A minibinder against a pili assembly chaperone domain

The binder covered a strand of the target where hydrophobic side chains lay among polar and charged ones, together with parts of the neighbouring loops. The target was a pili assembly chaperone N-terminal domain-containing protein from Rhodobacterales, and the binder had 67 residues. Every structure and every verdict on binding came from computation rather than measurement.

Target sequence: MVLVLTLAAATVAAADEFSVSPTRLRVPATERVATLTVMSSGSGVSDGQVRVMRWHNENGRNELEPTRDVTASPPSMRMKGNQEITIRLVRKSKKPVRGEECYRVLIDKLPKPAGSEPQVAFTVRQSVPLCFGGAP

Starting binder: SNILRRIEIEMVDPDDPSIEKYIIFYFDVSSPKGIKIAKDIAKKTFKKAPEAFEKFLEKLQKLIEEQ

The predicted pose of the binder on its target:
């Protein structure tokens, strides 16, 4: 009797993503700073990038636009195993916040180079809302 | 030679729709093993999201046709 063991690539399907907290950020109009925690897990080295995009939600569609009005520090990281890093998000614009001013924080886990195991790279990008002002 | 191609599928977290997720696959589309592994991962990942799985298959077919 031959036991057929089908090894699905489920171990590769275990999401290769950072953990992010909190999952949304609201900052009073009188303040300029938010913090975001990024956590890695596993046993390898992971490279990440953090970017901030201006968010316009018109006609039910997310419209993202490059901006220098909010910066992330650090904008990139190399994380080893179970590591935690705090990202500072700072609004640099000198214009006062009028009503609600929103951004999306993009946390990317960069894929590993080709030619290694597994034959398929699988990762998740997370987009976290960051809004200044507006109702709490 | 190995040619890595990228498939990206956008979805929202069903428990917190303010979080948008982009599921990204990189694999060698000239490799039958790579294609099979990518399909198996996508089938499991999108088990409760059939529209996302169909979008993945559509994008995969387009990449194969570009070979």
């Amino acid at each position: 009797m031959v036991l057929v063991l089908t090894l699905a690539a489920a171990t590769v399907a275990a999401a290769d993503e950072f953990s992010v907290s909190p999952t949304r950020l609201r900052v009073p109009a009188t303040e300029r700073v938010a913090t975001l925690t990024v956590m890695s897990s596993g046993s390898g080295v992971s490279d990440g990038q953090v970017r901030v995009m201006r968010w316009h939600n018109e006609n039910g569609r997310n419209e993202l636009e490059p901006t220098r009005d909010v910066t992330a520090s650090p904008p990139s990281m190399r994380m080893k195993g179970n590591q935690e890093i705090t990202i500072r998000l700072v609004r640099k614009s000198k214009k006062p916040v009028r009503g609600e001013e929103c951004y999306r924080v993009l946390i990317d886990k960069l894929p590993k180079p080709a030619g290694s195991e597994p034959q398929v790279a699988f990762t998740v990008r997370q987009s976290v809302p960051l809004c200044f002002g507006g109702a709490p | 030679s190995n040619i890595l191609r990228r498939i990206e599928i956008e979805m929202v977290d069903p428990d917190d729709p303010s979080i948008e997720k982009y599921i990204i696959f990189y694999f060698d589309v000239s490799s039958p093993k790579g294609i099979k592994i990518a399909k198996d991962i996508a089938k499991k990942t999108f088990k409760k999201a059939p529209e996302a799985f169909e979008k993945f298959l559509e994008k995969l077919q387009k990449l194969i046709e570009e070979q």

Binder residues Glu20, Tyr22, Ile24 and Tyr26, on its second strand, formed backbone hydrogen bonds with target Ser127, Arg125, Thr123 and Ala121. Its first helix lay against target Val120 and Phe122. Each candidate was built from and compared with the reference, the best design so far, initially the starting binder.

The first swap, A38F, replaced a helix alanine that rested on target Val120. Taken alone, it was predicted to loosen binding, and it was dropped. No reliable pose emerged, perhaps because a phenyl ring could not fit where a methyl group had sat.

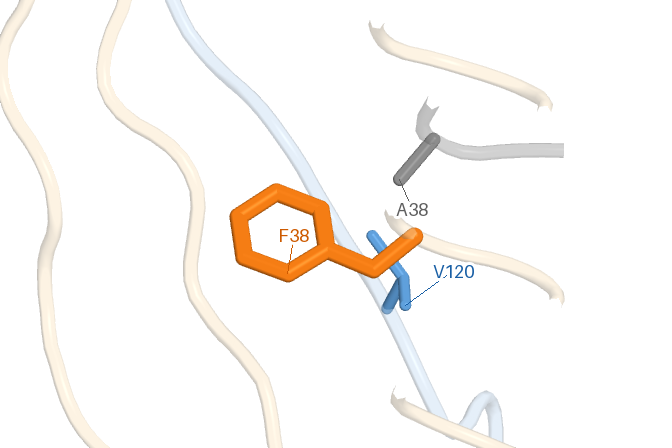
A38F beside target Val120, with the old side chain gray, the new one orange and target residues blue. Throughout, dashed lines are the polar contacts of just the one model drawn; only those that persist from model to model count as bonds in the text.

K44F changed a helix lysine that only grazed target Ala10. This swap lowered the binder's predicted affinity and was set aside. The complex could not be modelled with confidence, and the lysine's marginal contact did not explain the loss.

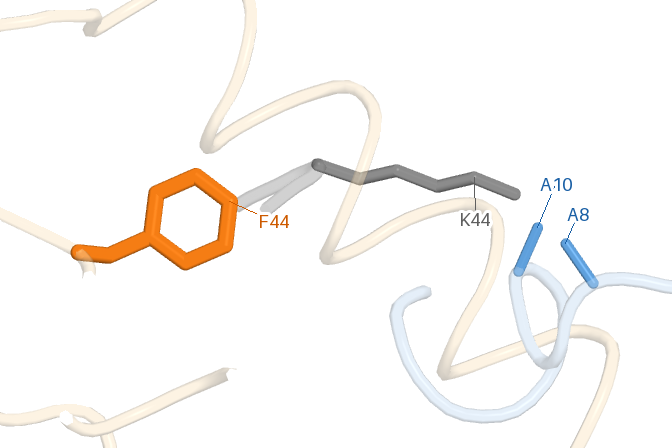
K44F laid onto the reference pose, with target Ala8 and Ala10.

A38K returned to the alanine against target Val120. The computed change in binding was a large decrease, with no dependable pose, so alanine stayed. Like phenylalanine, lysine probably crowded the site, and it would also have brought a charge against a nonpolar surface.

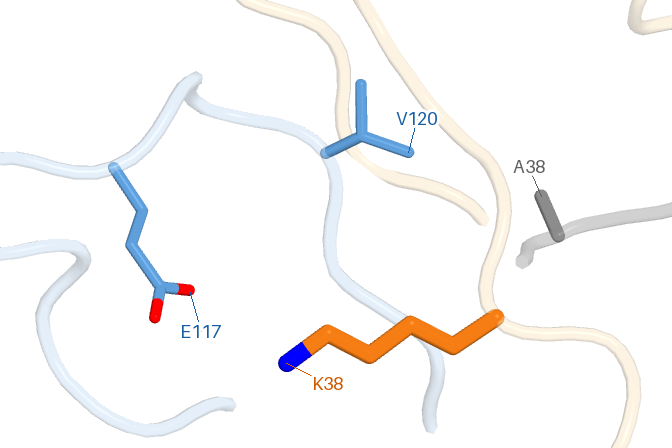
A38K with target Glu117 and Val120.

K44W put tryptophan in place of the lysine near target Ala10. By prediction, it left the binder holding far less tightly, and it was rejected. Its placement was uncertain. Both aromatic swaps here had fared badly, suggesting that a flexible, polar side chain suited this spot better than a rigid ring.

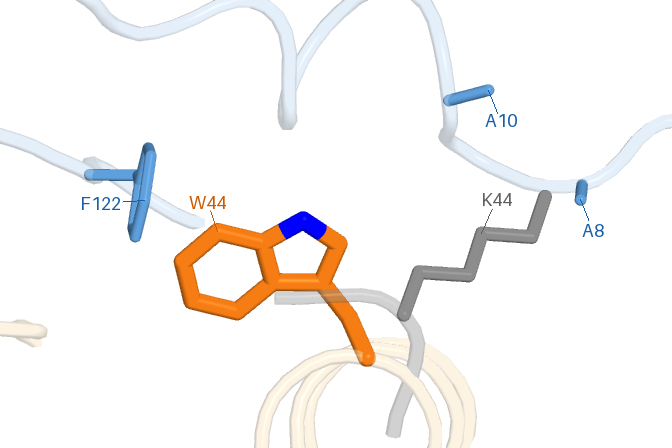
K44W laid onto the reference pose, with target Ala8, Ala10 and Phe122.

I37P replaced another helix residue in contact with target Val120. The candidate was expected to lose much affinity and was discarded. It had no trustworthy pose. Proline lacks a backbone amide hydrogen and may have distorted the helix, besides removing the isoleucine's packing.

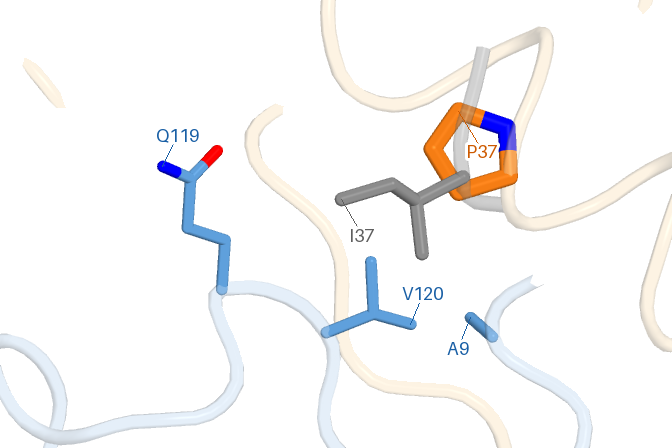
I37P laid onto the reference pose, with target Ala9, Gln119 and Val120.

E20K+F25H+S31A altered two strand positions and a loop. Binder Glu20 had hydrogen-bonded to target Asn62 and leaned on Arg104, Phe25 had met target Phe122, and Ser31 had skimmed target Gln119. Together the swaps hurt predicted binding, gave no reliable pose and were not kept. A positive charge near Arg104 or a more polar ring against Phe122 could have been responsible, but the effects were inseparable.

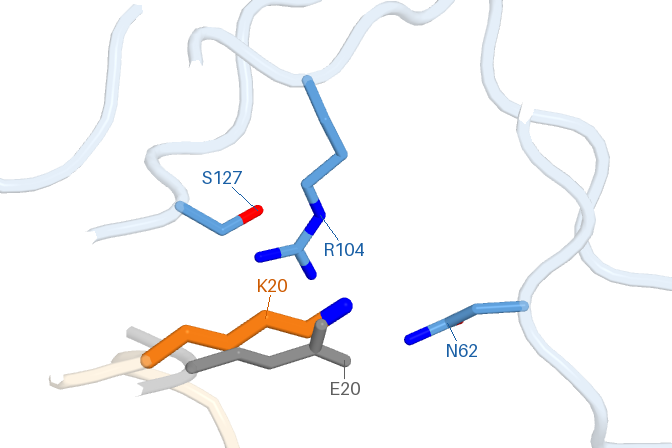
E20K laid onto the reference pose, with target Asn62, Arg104 and Ser127.

S18I+I19Q+I41M involved a loop serine with a backbone hydrogen bond to target Arg104, its neighbour against target Thr23, and a helix isoleucine over target Val120 and Phe122. As modelled, the candidate bound about as tightly as the reference, which stood. The pose shifted, those contacts persisted, and binder Ile18 reached target Arg24 and Pro129 without a net benefit.

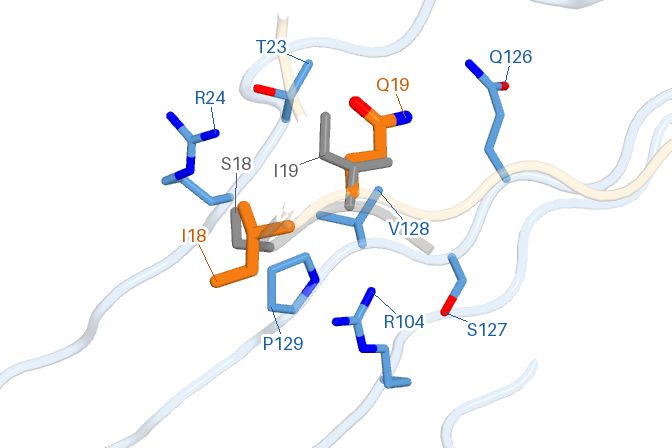
S18I+I19Q with nearby target residues, including Thr23, Arg24, Arg104 and Pro129.

D16H+I24Y+K48L changed a loop aspartate hydrogen-bonded to target Thr23, a strand isoleucine lying on target Thr123, and a loop lysine without a lasting contact. The combination greatly increased predicted affinity and became the reference. Binder His16 rested on Thr23, Tyr24 kept the backbone pairing and lay against target Arg125, and Leu48 met target Thr11. As the pose shifted, binder Ser18 gained target Arg24 and Pro129, Ile19 gained target Val128, and Ile23 lost target Val124. Broader packing probably helped, though no single swap could take the credit.

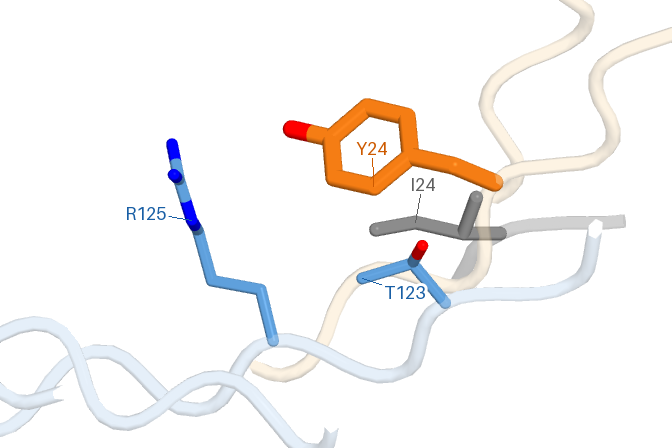
I24Y with target Thr123 and Arg125.

E20S shortened the strand glutamate, which now both lay against target Arg104 and formed a salt bridge with it. The computed effect on binding was a decrease, so glutamate remained. Serine held only the backbone bond to target Ser127, and apparently offered nothing to replace the lost side-chain interactions.

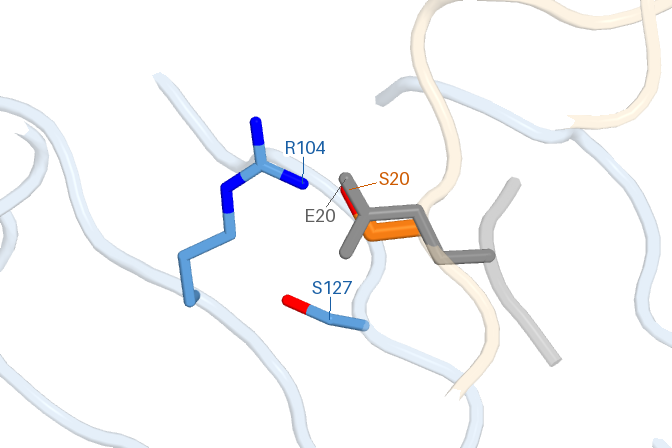
E20S with target Arg104 and Ser127.

Y26T replaced the strand tyrosine that touched target Ala121 and paired with its backbone. The prediction left the binder holding more tightly, and this candidate became the reference. Threonine kept the pairing and gave up the packing, while binder Phe25 gained target Val120. A smaller, beta-branched residue may have let the strand settle more comfortably.

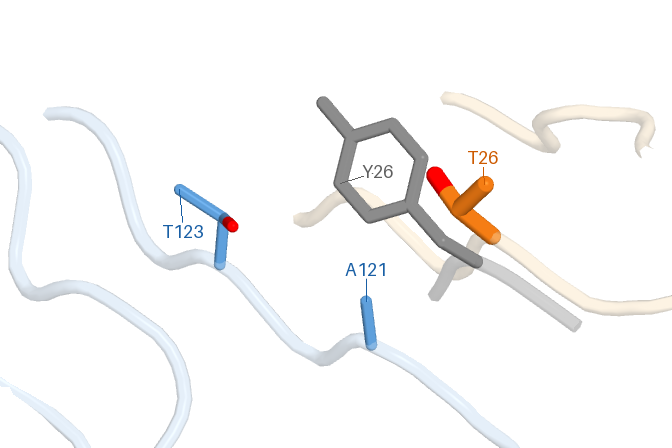
Y26T with target Ala121 and Thr123.

D15E lengthened a loop aspartate that brushed target Thr6. The candidate was expected to keep roughly the reference's affinity and was not adopted. Glutamate found no stable partner, consistent with a peripheral position, although binder Lys21 picked up target Gln126.

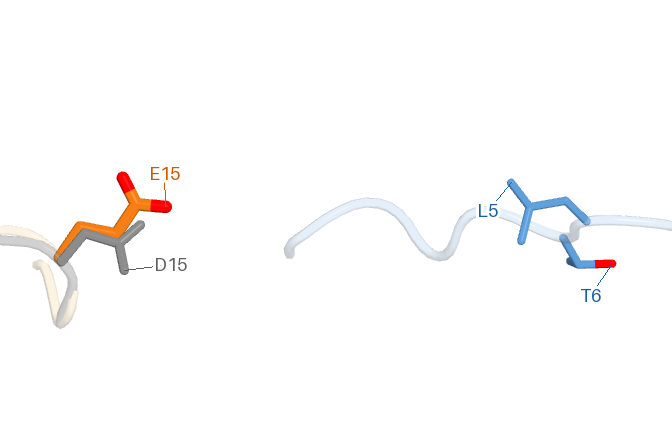
D15E with target Leu5 and Thr6.

E20I revisited the glutamate paired with target Arg104. This swap made little difference to predicted binding, and the reference stood. Like serine, isoleucine retained only the bond to target Ser127, so the salt bridge was evidently dispensable. Its preference for strands may have compensated, as may new contacts from binder Ser18 to the backbone of target Thr23 and from Lys21 to target Glu17.

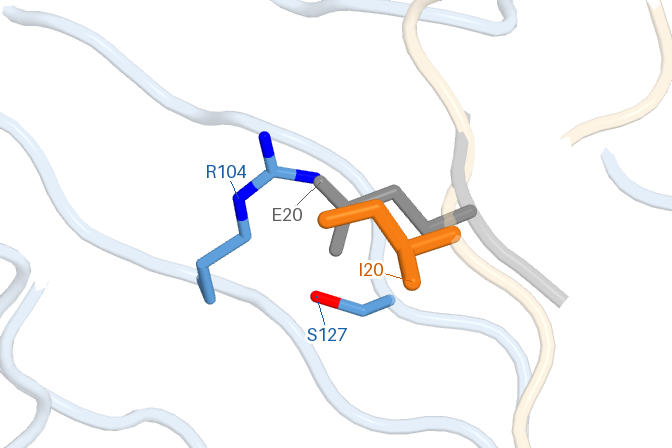
E20I with target Arg104 and Ser127.

K47T changed a loop lysine in glancing contact with target Thr11. On its own, it was predicted to leave binding about as tight, and it was not carried forward. Threonine made no persistent contact, so there was probably little at stake.

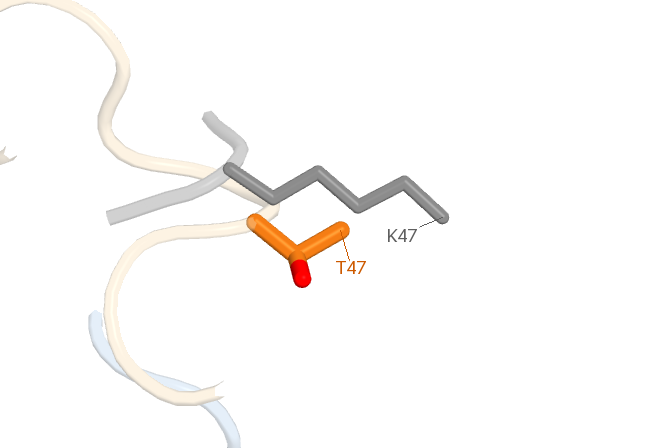
K47T, with no target residue near enough to draw.

E20D+K21R+Y24L altered the second strand, where Glu20 and Lys21 formed salt bridges with target Arg104 and Glu17, and Tyr24 covered target Thr123 and Arg125. The set sharply lowered predicted affinity and was rejected. Both bridges survived, Arg21 added packing against target Val12 and Glu17, Leu24 touched the tyrosine's partners, and Ser18 gained hydrogen bonds to target Thr23. However, Asp20 no longer lay against Arg104, binder Phe25 left target Val120, and binder Arg6 came near the like-charged target Arg125. Poorer packing and repulsion were plausible causes, with no one swap isolated.

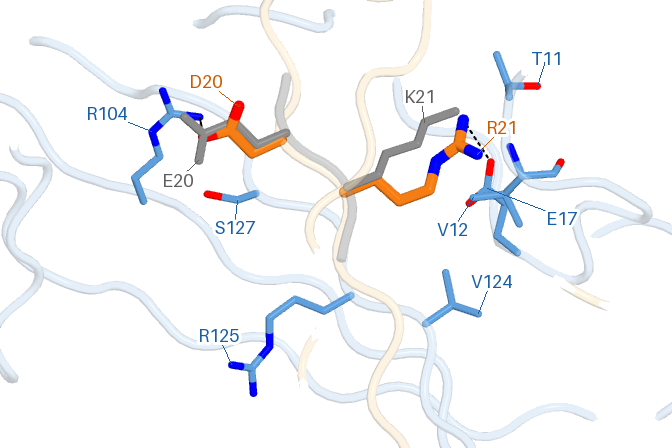
E20D+K21R with nearby target residues, including Val12, Glu17 and Arg104.

M11V replaced a first-strand methionine that had no regular contact with the target. Computed binding was essentially unchanged, and methionine stayed. Valine reached target Val12 and binder Lys21 met target Gln126, but these additions seemed to matter little.

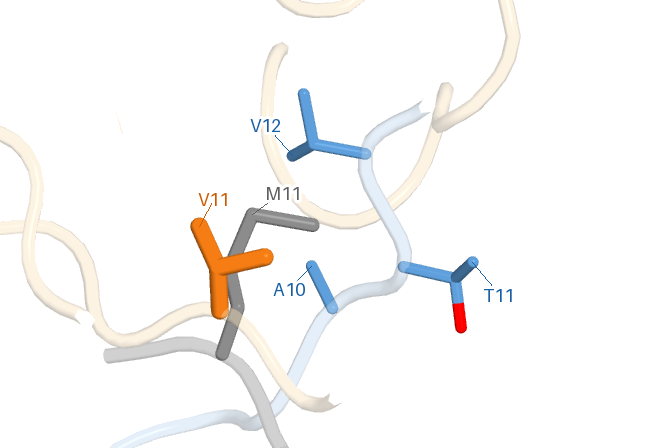
M11V with target Ala10, Thr11 and Val12.

I23F enlarged a second-strand isoleucine that, in this reference, touched target Phe122 and Val124. It left the binder with tighter predicted binding and was kept. Phenylalanine had the same partners and probably filled that hydrophobic patch more fully. Elsewhere, binder Lys21 settled against target Glu17 and Gln126, while Phe25 lost target Val120 and Leu48 lost target Thr11.

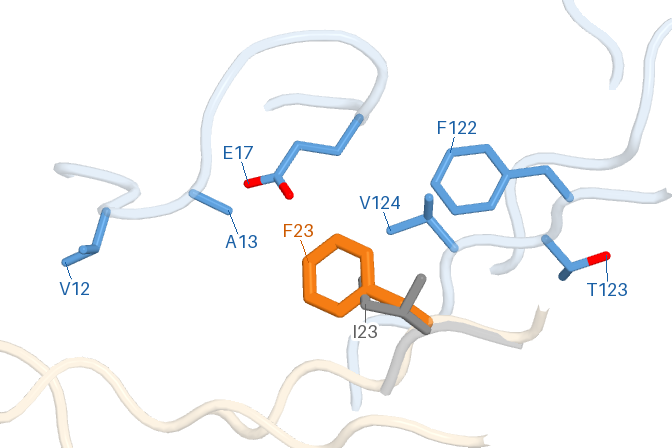
I23F with nearby target residues, including Val12, Phe122 and Val124.

The best design overall carried D16H+I23F+I24Y+Y26T+K48L. It had a confidently modelled interface and was predicted to bind far better than the start.

Final binder: SNILRRIEIEMVDPDHPSIEKYFYFTFDVSSPKGIKIAKDIAKKTFKLAPEAFEKFLEKLQKLIEEQ

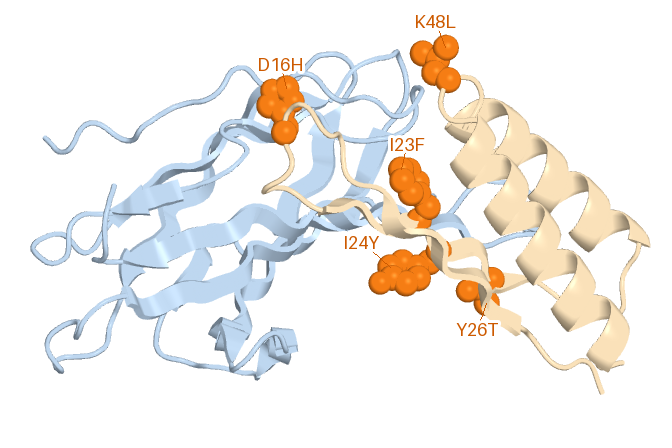
The whole final complex, with the target pale blue, the binder pale orange and side chains that differ from the start as orange spheres.

The predictions favored a binder strand paired with the target's backbone through positions 20, 22, 24 and 26. Along it they favored phenylalanines at 23 and 25 against target Phe122, tyrosines at 22 and 24 against target Arg125, and threonine over tyrosine at 26, although only the choices at 23 and 26 were tested singly. Binder Glu20 and Lys21 complemented target Arg104 and Glu17, with isoleucine tolerated at 20, while His16, Ser18 and Ile19 covered the area around target Thr23 and Arg24. On the helix, the preferred design kept Ile37, a small Ala38, Ile41 and Thr45 over target Val120 and Phe122. The predictions argued against proline at 37, bulk at 38, aromatic rings at 44 and serine at 20.